The target was a DUF234 domain-containing protein from Burkholderiaceae: MGDFSLTSIVLGYWNRPRDAQNAIEIDVVALDEDTQRIRFGSCKRSASKHTRSALAEFERHIERFMSTKEGRRVKGWPLTKALFSPVFPDEETRALTAAGYQSLDLPAYARILVSPRSA

The starting minibinder had 92 residues: NKEVEFLDKLIEALEEEGAPFDEEDKKDLKIILKRLGKYLSYILEFFIILKQLGKESEKEKEELRELVKKSPEMQKLIEMFKKEKEKIIAEN

Predicted starting complex, target first:
Amino acid sequence: MGDFSLTSIVLGYWNRPRDAQNAIEIDVVALDEDTQRIRFGSCKRSASKHTRSALAEFERHIERFMSTKEGRRVKGWPLTKALFSPVFPDEETRALTAAGYQSLDLPAYARILVSPRSA
Amino acid sequence: NKEVEFLDKLIEALEEEGAPFDEEDKKDLKIILKRLGKYLSYILEFFIILKQLGKESEKEKEELRELVKKSPEMQKLIEMFKKEKEKIIAEN
């Protein structure tokens, strides 16, 4: 779990270029300037929707983002790839963690928010 | 008091639809939570996630709202915002 400072920027990132092959659609892009960390997030209504195909598309859009001016500015920053759904069964959480993703459901995220780290 | 009003919006959003904030609300959140400190980025990220999860249909928004009502963790978050609101009122 990463700590983000007051200088963090959190947004959905949407780019609609004339060339559809360069479209960038990422549900969450969170930048932490103080710790130089970036998190990309993909949101699906059920955990089973984070399929191999959906993850491949997520990864492709991250690669496109990293090729933009904004992406080059954060080149080399530690990055986290996070998958969000309202509920994540334990088996799917384990599999996605082993594949290199952070998976979070709403209760887990709320636990993070109610248990703040010391200043 | 802007901070109290915005905390009321956060509580309502968590209980109803999971944060249908517009861009002006997000600007207000950034200003107000700068004073509240260290979890601003997490709170913004959380509400963006709620927006993304609830954008497809009203049925899915209702399911999300029911999950929030039944989640002890989400109820603790709502209580945390209520306590912060009471502190701001007491200080003003």

No experimental data stand behind the structures or outcomes here; all are predictions.

The binder's helix 3 lay across the target's strands and against its Leu106 and Tyr109, with binder Glu45 forming a salt bridge to target Arg39. Helix 4 reached the target's Arg45 and Pro86 loops, and helix 5 followed the target's helix from Pro107 to Val114. Each variant was built on the baseline, the best design up to that point.

The binder bearing p.Met74Val and p.Leu77Phe was predicted to stick less well than the baseline. Met74 had rested on target Ala110, and Leu77 on target Leu113 and Val114. The replacements stayed hydrophobic, so shape may have mattered, but no reliable pose emerged to show how.

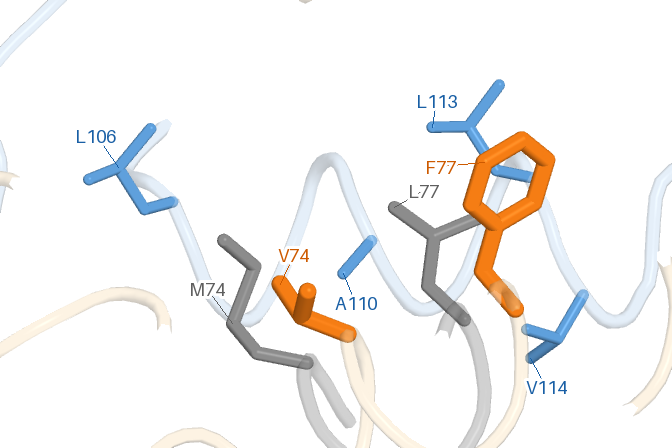
Mutations p.Leu77Phe and p.Met74Val near target Ala110, Leu113 and Val114, with old side chains gray, new ones orange and target residues blue. Dashes in these pictures mark polar contacts in a single prediction; only those that persist from model to model count as bonds in the text.

Together, p.Glu45Asp, p.Ile49Val and p.Gln52Arg were computed to be unfavorable for binding, and placement became uncertain. Shorter side chains may have fallen short of target Arg39 at position 45 and target Cys43, Phe84 and Tyr109 at position 49. Gln52's hydrogen bond to the target's Asp27 backbone was also at stake.

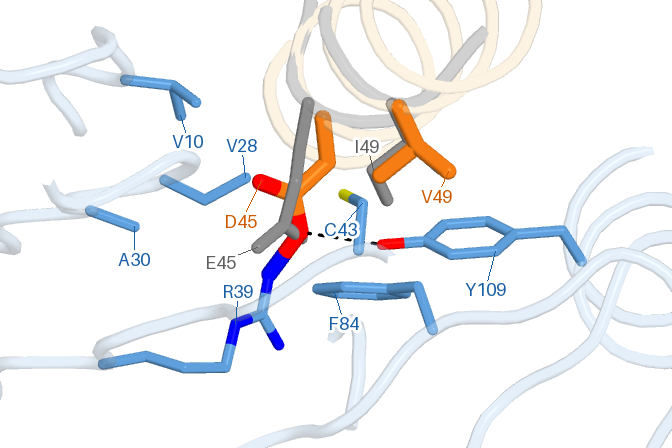
Mutations p.Glu45Asp and p.Ile49Val near target Arg39, Phe84 and Tyr109.

The variant with p.Lys55Trp and p.Leu77Asn behaved in the model as a compromised binder, without a dependable pose. Lys55 had only grazed target Trp14, so the likelier cost was polar asparagine facing the target's hydrophobic Leu113 and Val114.

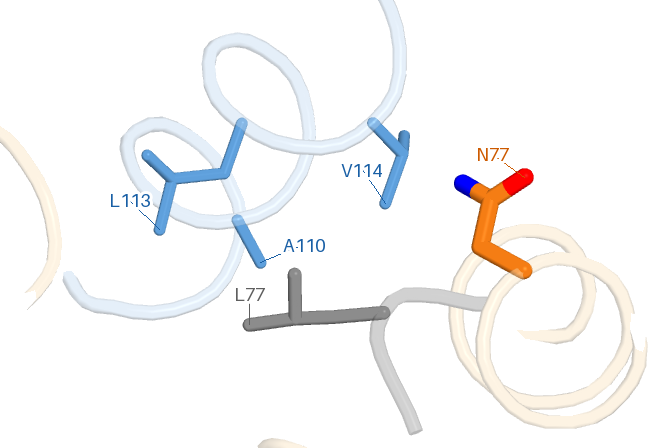
Mutation p.Leu77Asn, overlaid on the earlier pose, near target Leu113 and Val114.

The pair p.Lys38Met and p.Tyr42Asn appeared highly beneficial to predicted binding and became the baseline. Asn42 kept hydrogen bonds to target Asp3 and Tyr109, the latter through its own backbone, while giving up tyrosine's packing on target Phe4 and Leu113. Met38 only brushed target Arg117, which gained a hydrogen bond from the binder's Gly37 backbone. Removing a positive charge beside that arginine may have helped, though neither mutation was tested alone.

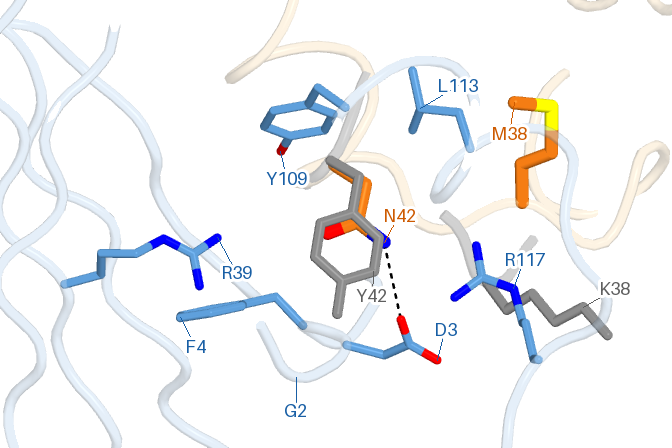
Mutations p.Tyr42Asn and p.Lys38Met near target Asp3, Tyr109 and Arg117.

With p.Lys30Gly, p.Leu53Met and p.Met74Trp, affinity was expected to fall. Met53 traded target Cys43 and Lys44 for Phe84, while bulky Trp74 lost target Leu106 and scarcely reached Ala110. Gly30 dropped a faint contact with target Leu6, and the binder's Gly37 hydrogen bond disappeared. Poorer packing was a plausible cause.

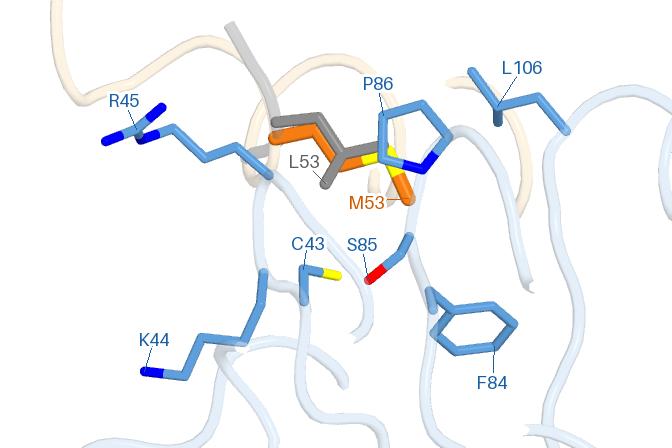
Mutation p.Leu53Met near target Cys43, Lys44, Phe84 and Pro86.

The prediction for p.Leu67Lys with p.Leu77Ala was a far looser binder with no settled position. Leu67 had covered target Pro86 and Leu106, and Leu77 target Leu113 and Val114. A charge at one site and a mere methyl at the other probably undercut both hydrophobic patches.

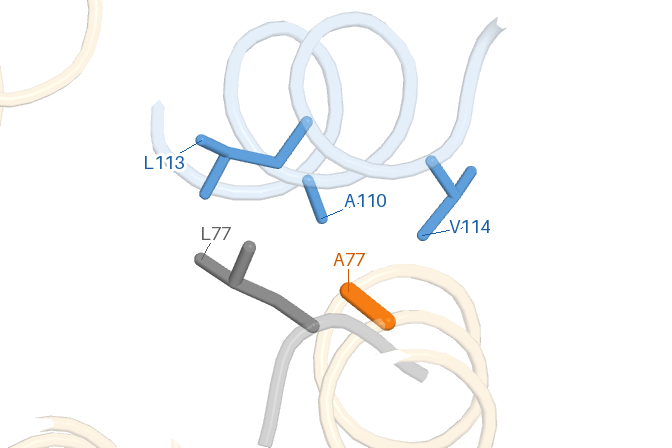
Mutation p.Leu77Ala near target Ala110, Leu113 and Val114.

The binder bearing p.Ser41Ala, p.Asn42Lys and p.Leu50Pro was predicted to stick far less well and could not be placed reliably. The original residues had met target Phe4, Asp3 and Leu106, respectively. Proline, lacking a backbone amide hydrogen, may have disrupted helix 3, so the result said little about the other mutations.

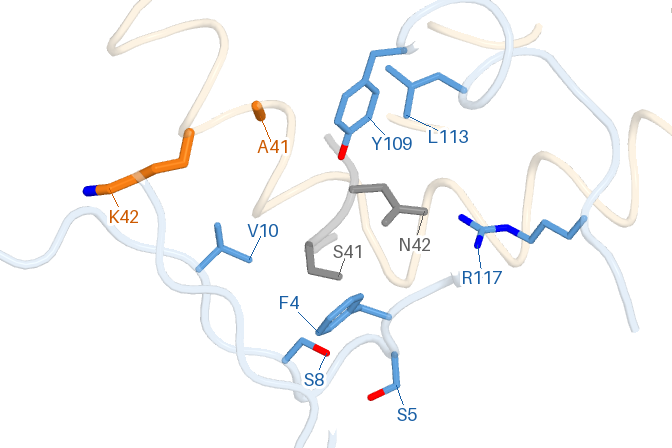
Mutations p.Asn42Lys and p.Ser41Ala, overlaid on the earlier pose, near target Phe4 and Tyr109.

Combining p.Gln52Phe and p.Glu60Gln was unfavorable for modelled binding. Phe52 packed on target Cys43 and Lys44, and its backbone bonded to target Arg45, but the hydrogen bond to target Asp27 was gone. Neutral Gln60 still touched target Arg45 but lost the salt bridge. Either polar loss could have contributed.

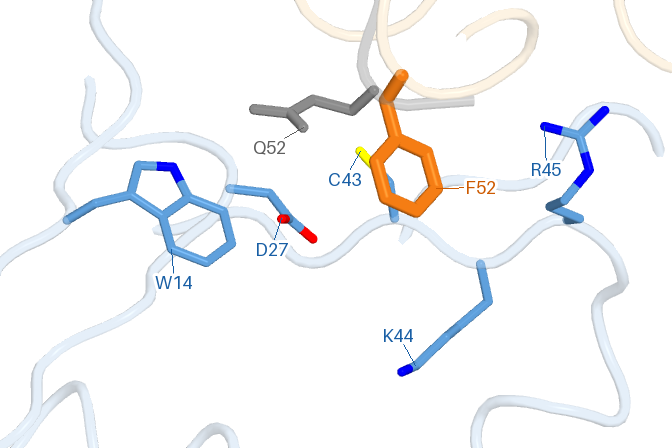
Mutation p.Gln52Phe near target Asp27, Cys43, Lys44 and Arg45.

The variant with p.Glu45Ser and p.Glu73Phe behaved computationally as a severely compromised binder, its pose unresolved. The mutations removed the charges that had paired with target Arg39 and Arg111. Serine was also probably too short to reproduce Glu45's hydrogen bond to target Tyr109 and its packing on Val10 and Val28.

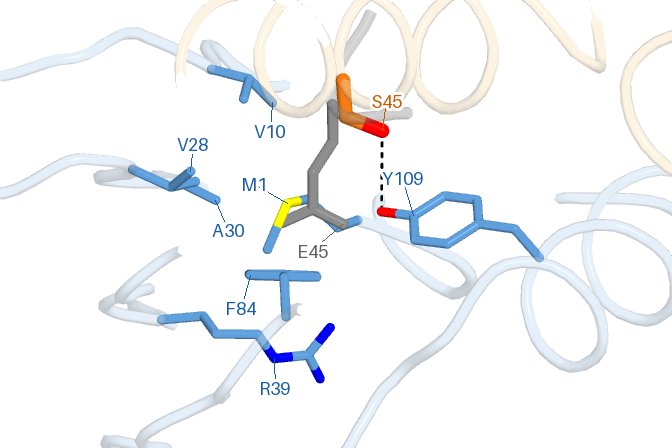
Mutation p.Glu45Ser near target Val10, Val28, Arg39 and Tyr109.

The set p.Tyr39Glu, p.Ile43Ala and p.Glu73Thr appeared beneficial to predicted binding and was carried forward. Thr73 gave up the salt bridge to target Arg111 but hydrogen-bonded to the target's Pro107 backbone and packed on Ala110. Glu39 moved from target Asp3, Ser5 and Arg117 to Leu6, while Ala43 retained little contact with target Leu113. The credit could not be divided, but the Arg111 bridge was evidently dispensable here.

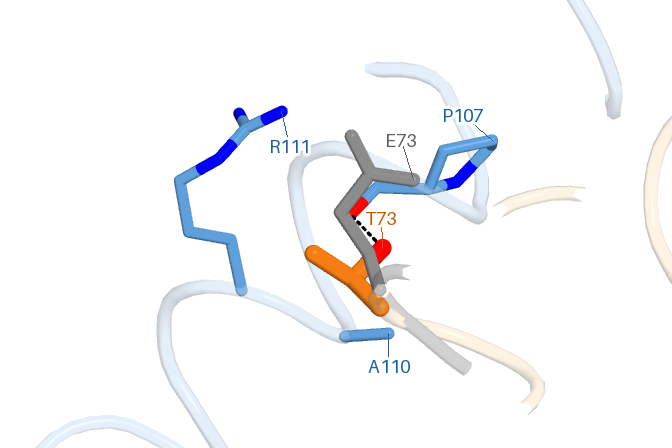
Mutation p.Glu73Thr near target Pro107, Ala110 and Arg111.

With p.Glu45Leu, p.Phe46Arg and p.Leu67Lys, affinity was expected to fall steeply, and no trustworthy pose remained. Leucine could not pair with target Arg39. Charges also replaced Phe46, which had lain on target Leu106, Tyr109 and Leu113, and Leu67, on target Val87. Each change plausibly mismatched its surroundings.

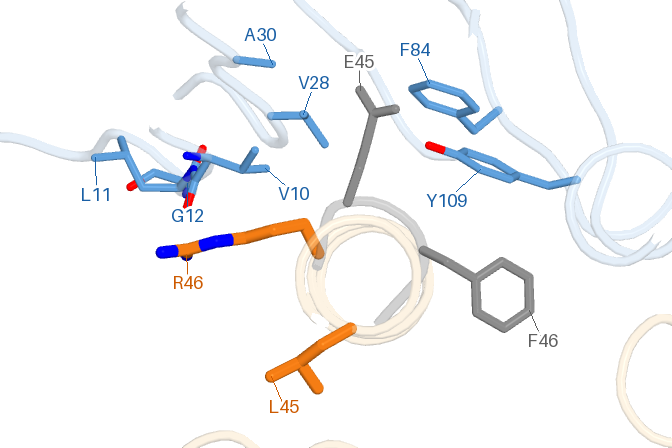
Mutations p.Phe46Arg and p.Glu45Leu, overlaid on the earlier pose, near target Val28, Phe84 and Tyr109.

The prediction for p.Glu17Pro with p.Glu45Tyr was a much looser binder. Tyr45 packed against target Leu6, Ala30, Phe84 and Tyr109 and hydrogen-bonded to Arg39, but lost the salt bridge there and the hydrogen bond to Tyr109. Pro17 abolished a salt bridge to target Arg45. The new packing apparently could not replace those interactions.

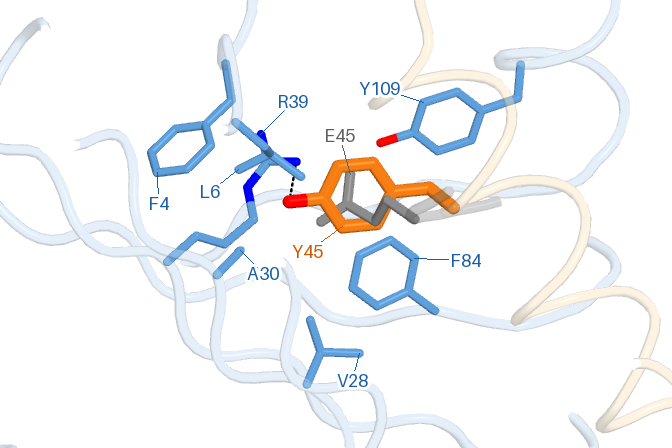
Mutation p.Glu45Tyr near target Leu6, Arg39, Phe84 and Tyr109.

The binder bearing p.Gly37His and p.Glu60Leu was predicted to stick far less well, with no clear placement. Gly37's backbone had bonded to target Arg117, perhaps in a loop conformation that suited glycine. Glu60 had only skimmed target Arg45, Ser46 and Lys49 in this baseline, but its charge may still have complemented that basic patch.

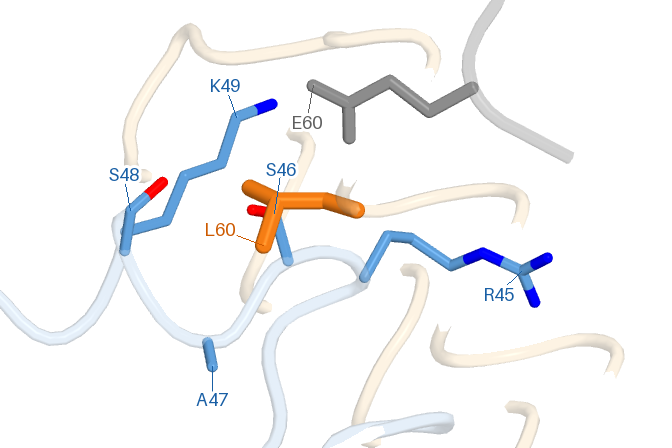
Mutation p.Glu60Leu, overlaid on the earlier pose, near target Arg45, Ser46 and Lys49.

Together, p.Ser41Gly and p.Met80Gly were computed to be strongly unfavorable for binding. Position 41 stayed in light contact with target Phe4, Ser8 and Val10. Gly80 lost target Val114, as did binder Lys76, and binder Met74 left target Leu106. Helix 5 seemed to have loosened, and glycine may also have destabilized both helices.

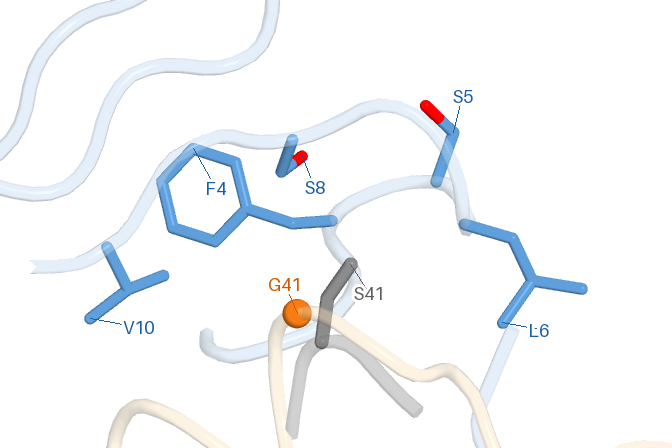
Mutation p.Ser41Gly near target Phe4, Ser8 and Val10.

The variant with p.Lys55His, p.Leu77Arg and p.Met80Gln behaved in the model as a badly compromised binder with an undetermined pose. Lys55 had hardly met target Trp14. The cost more likely came from putting charged and polar groups where Leu77 and Met80 had covered the target's Leu113–Val114 patch.

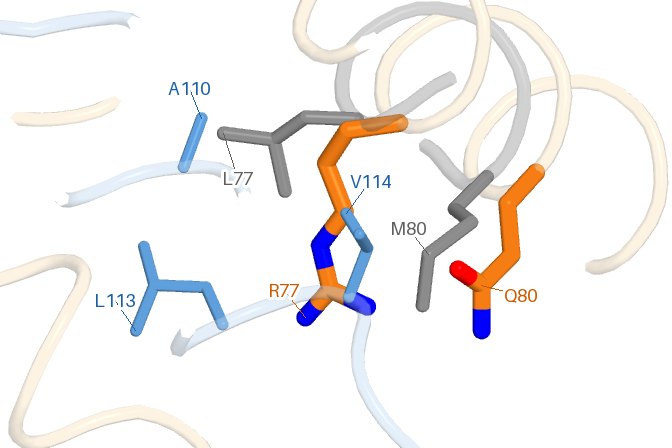
Mutations p.Leu77Arg and p.Met80Gln, overlaid on the earlier pose, near target Leu113 and Val114.

The pair p.Glu39Asn and p.Glu56Met appeared beneficial to predicted binding and was retained. Position 56 moved from target Arg45 to Pro86, whose nonpolar ring plausibly suited methionine. Asn39 left target Leu6 for faint contact with Gly2 and Phe4, and binder Phe46 lost target Leu113. These mixed changes did not fully explain the gain.

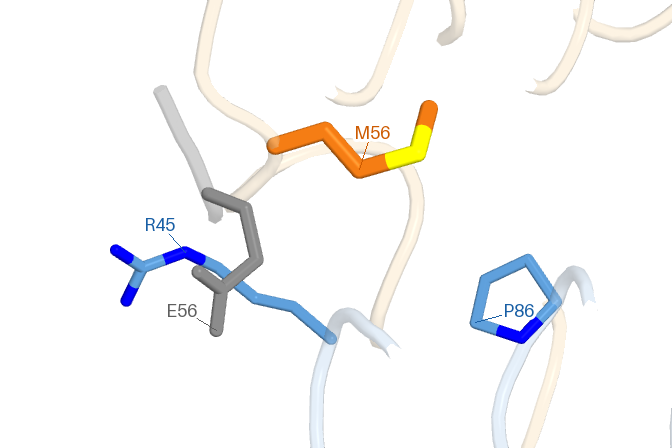
Mutation p.Glu56Met near target Arg45 and Pro86, with the old binder overlaid on the new pose.

That variant was the best overall, with a confidently modelled interface and far better predicted binding than the start. It carried p.Lys38Met, p.Tyr39Asn, p.Tyr42Asn, p.Ile43Ala, p.Glu56Met and p.Glu73Thr.

Its sequence was: NKEVEFLDKLIEALEEEGAPFDEEDKKDLKIILKRLGMNLSNALEFFIILKQLGKMSEKEKEELRELVKKSPTMQKLIEMFKKEKEKIIAEN

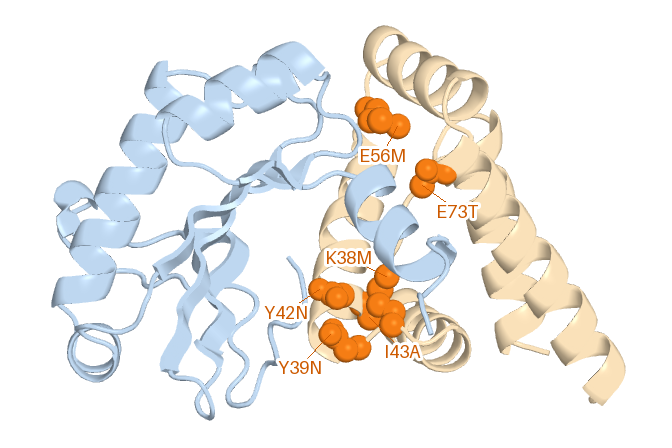
The final complex, with the target pale blue, the binder pale orange and side chains that differ from the start as orange spheres.

Since mutations always came in groups, the preferences at individual positions remained inferences. On binder helix 3, the predictions favored Glu45 pairing with target Arg39 and Tyr109, flanked by hydrophobic Phe46 and Ile49 on target Leu106, Tyr109 and Phe84. They favored nonpolar Leu53, Met56, Leu64 and Leu67 over the target's Pro86–Val87 loop, and acidic Glu60 beside target Arg45. Along the target's Leu106–Val114 helix, they favored aliphatic Met74, Leu77 and Met80, with small, polar Thr73 at the edge. Uncharged Met38 and compact Asn42 also suited the modelled interface, both ending up against target Tyr109 and Ile112.

The predictions argued against replacing binder Glu45 or Leu77, as every variant that did so fared worse, even with aspartate or phenylalanine, respectively. They also disfavored charged side chains on the hydrophobic patches, and proline or glycine within the contacting helices.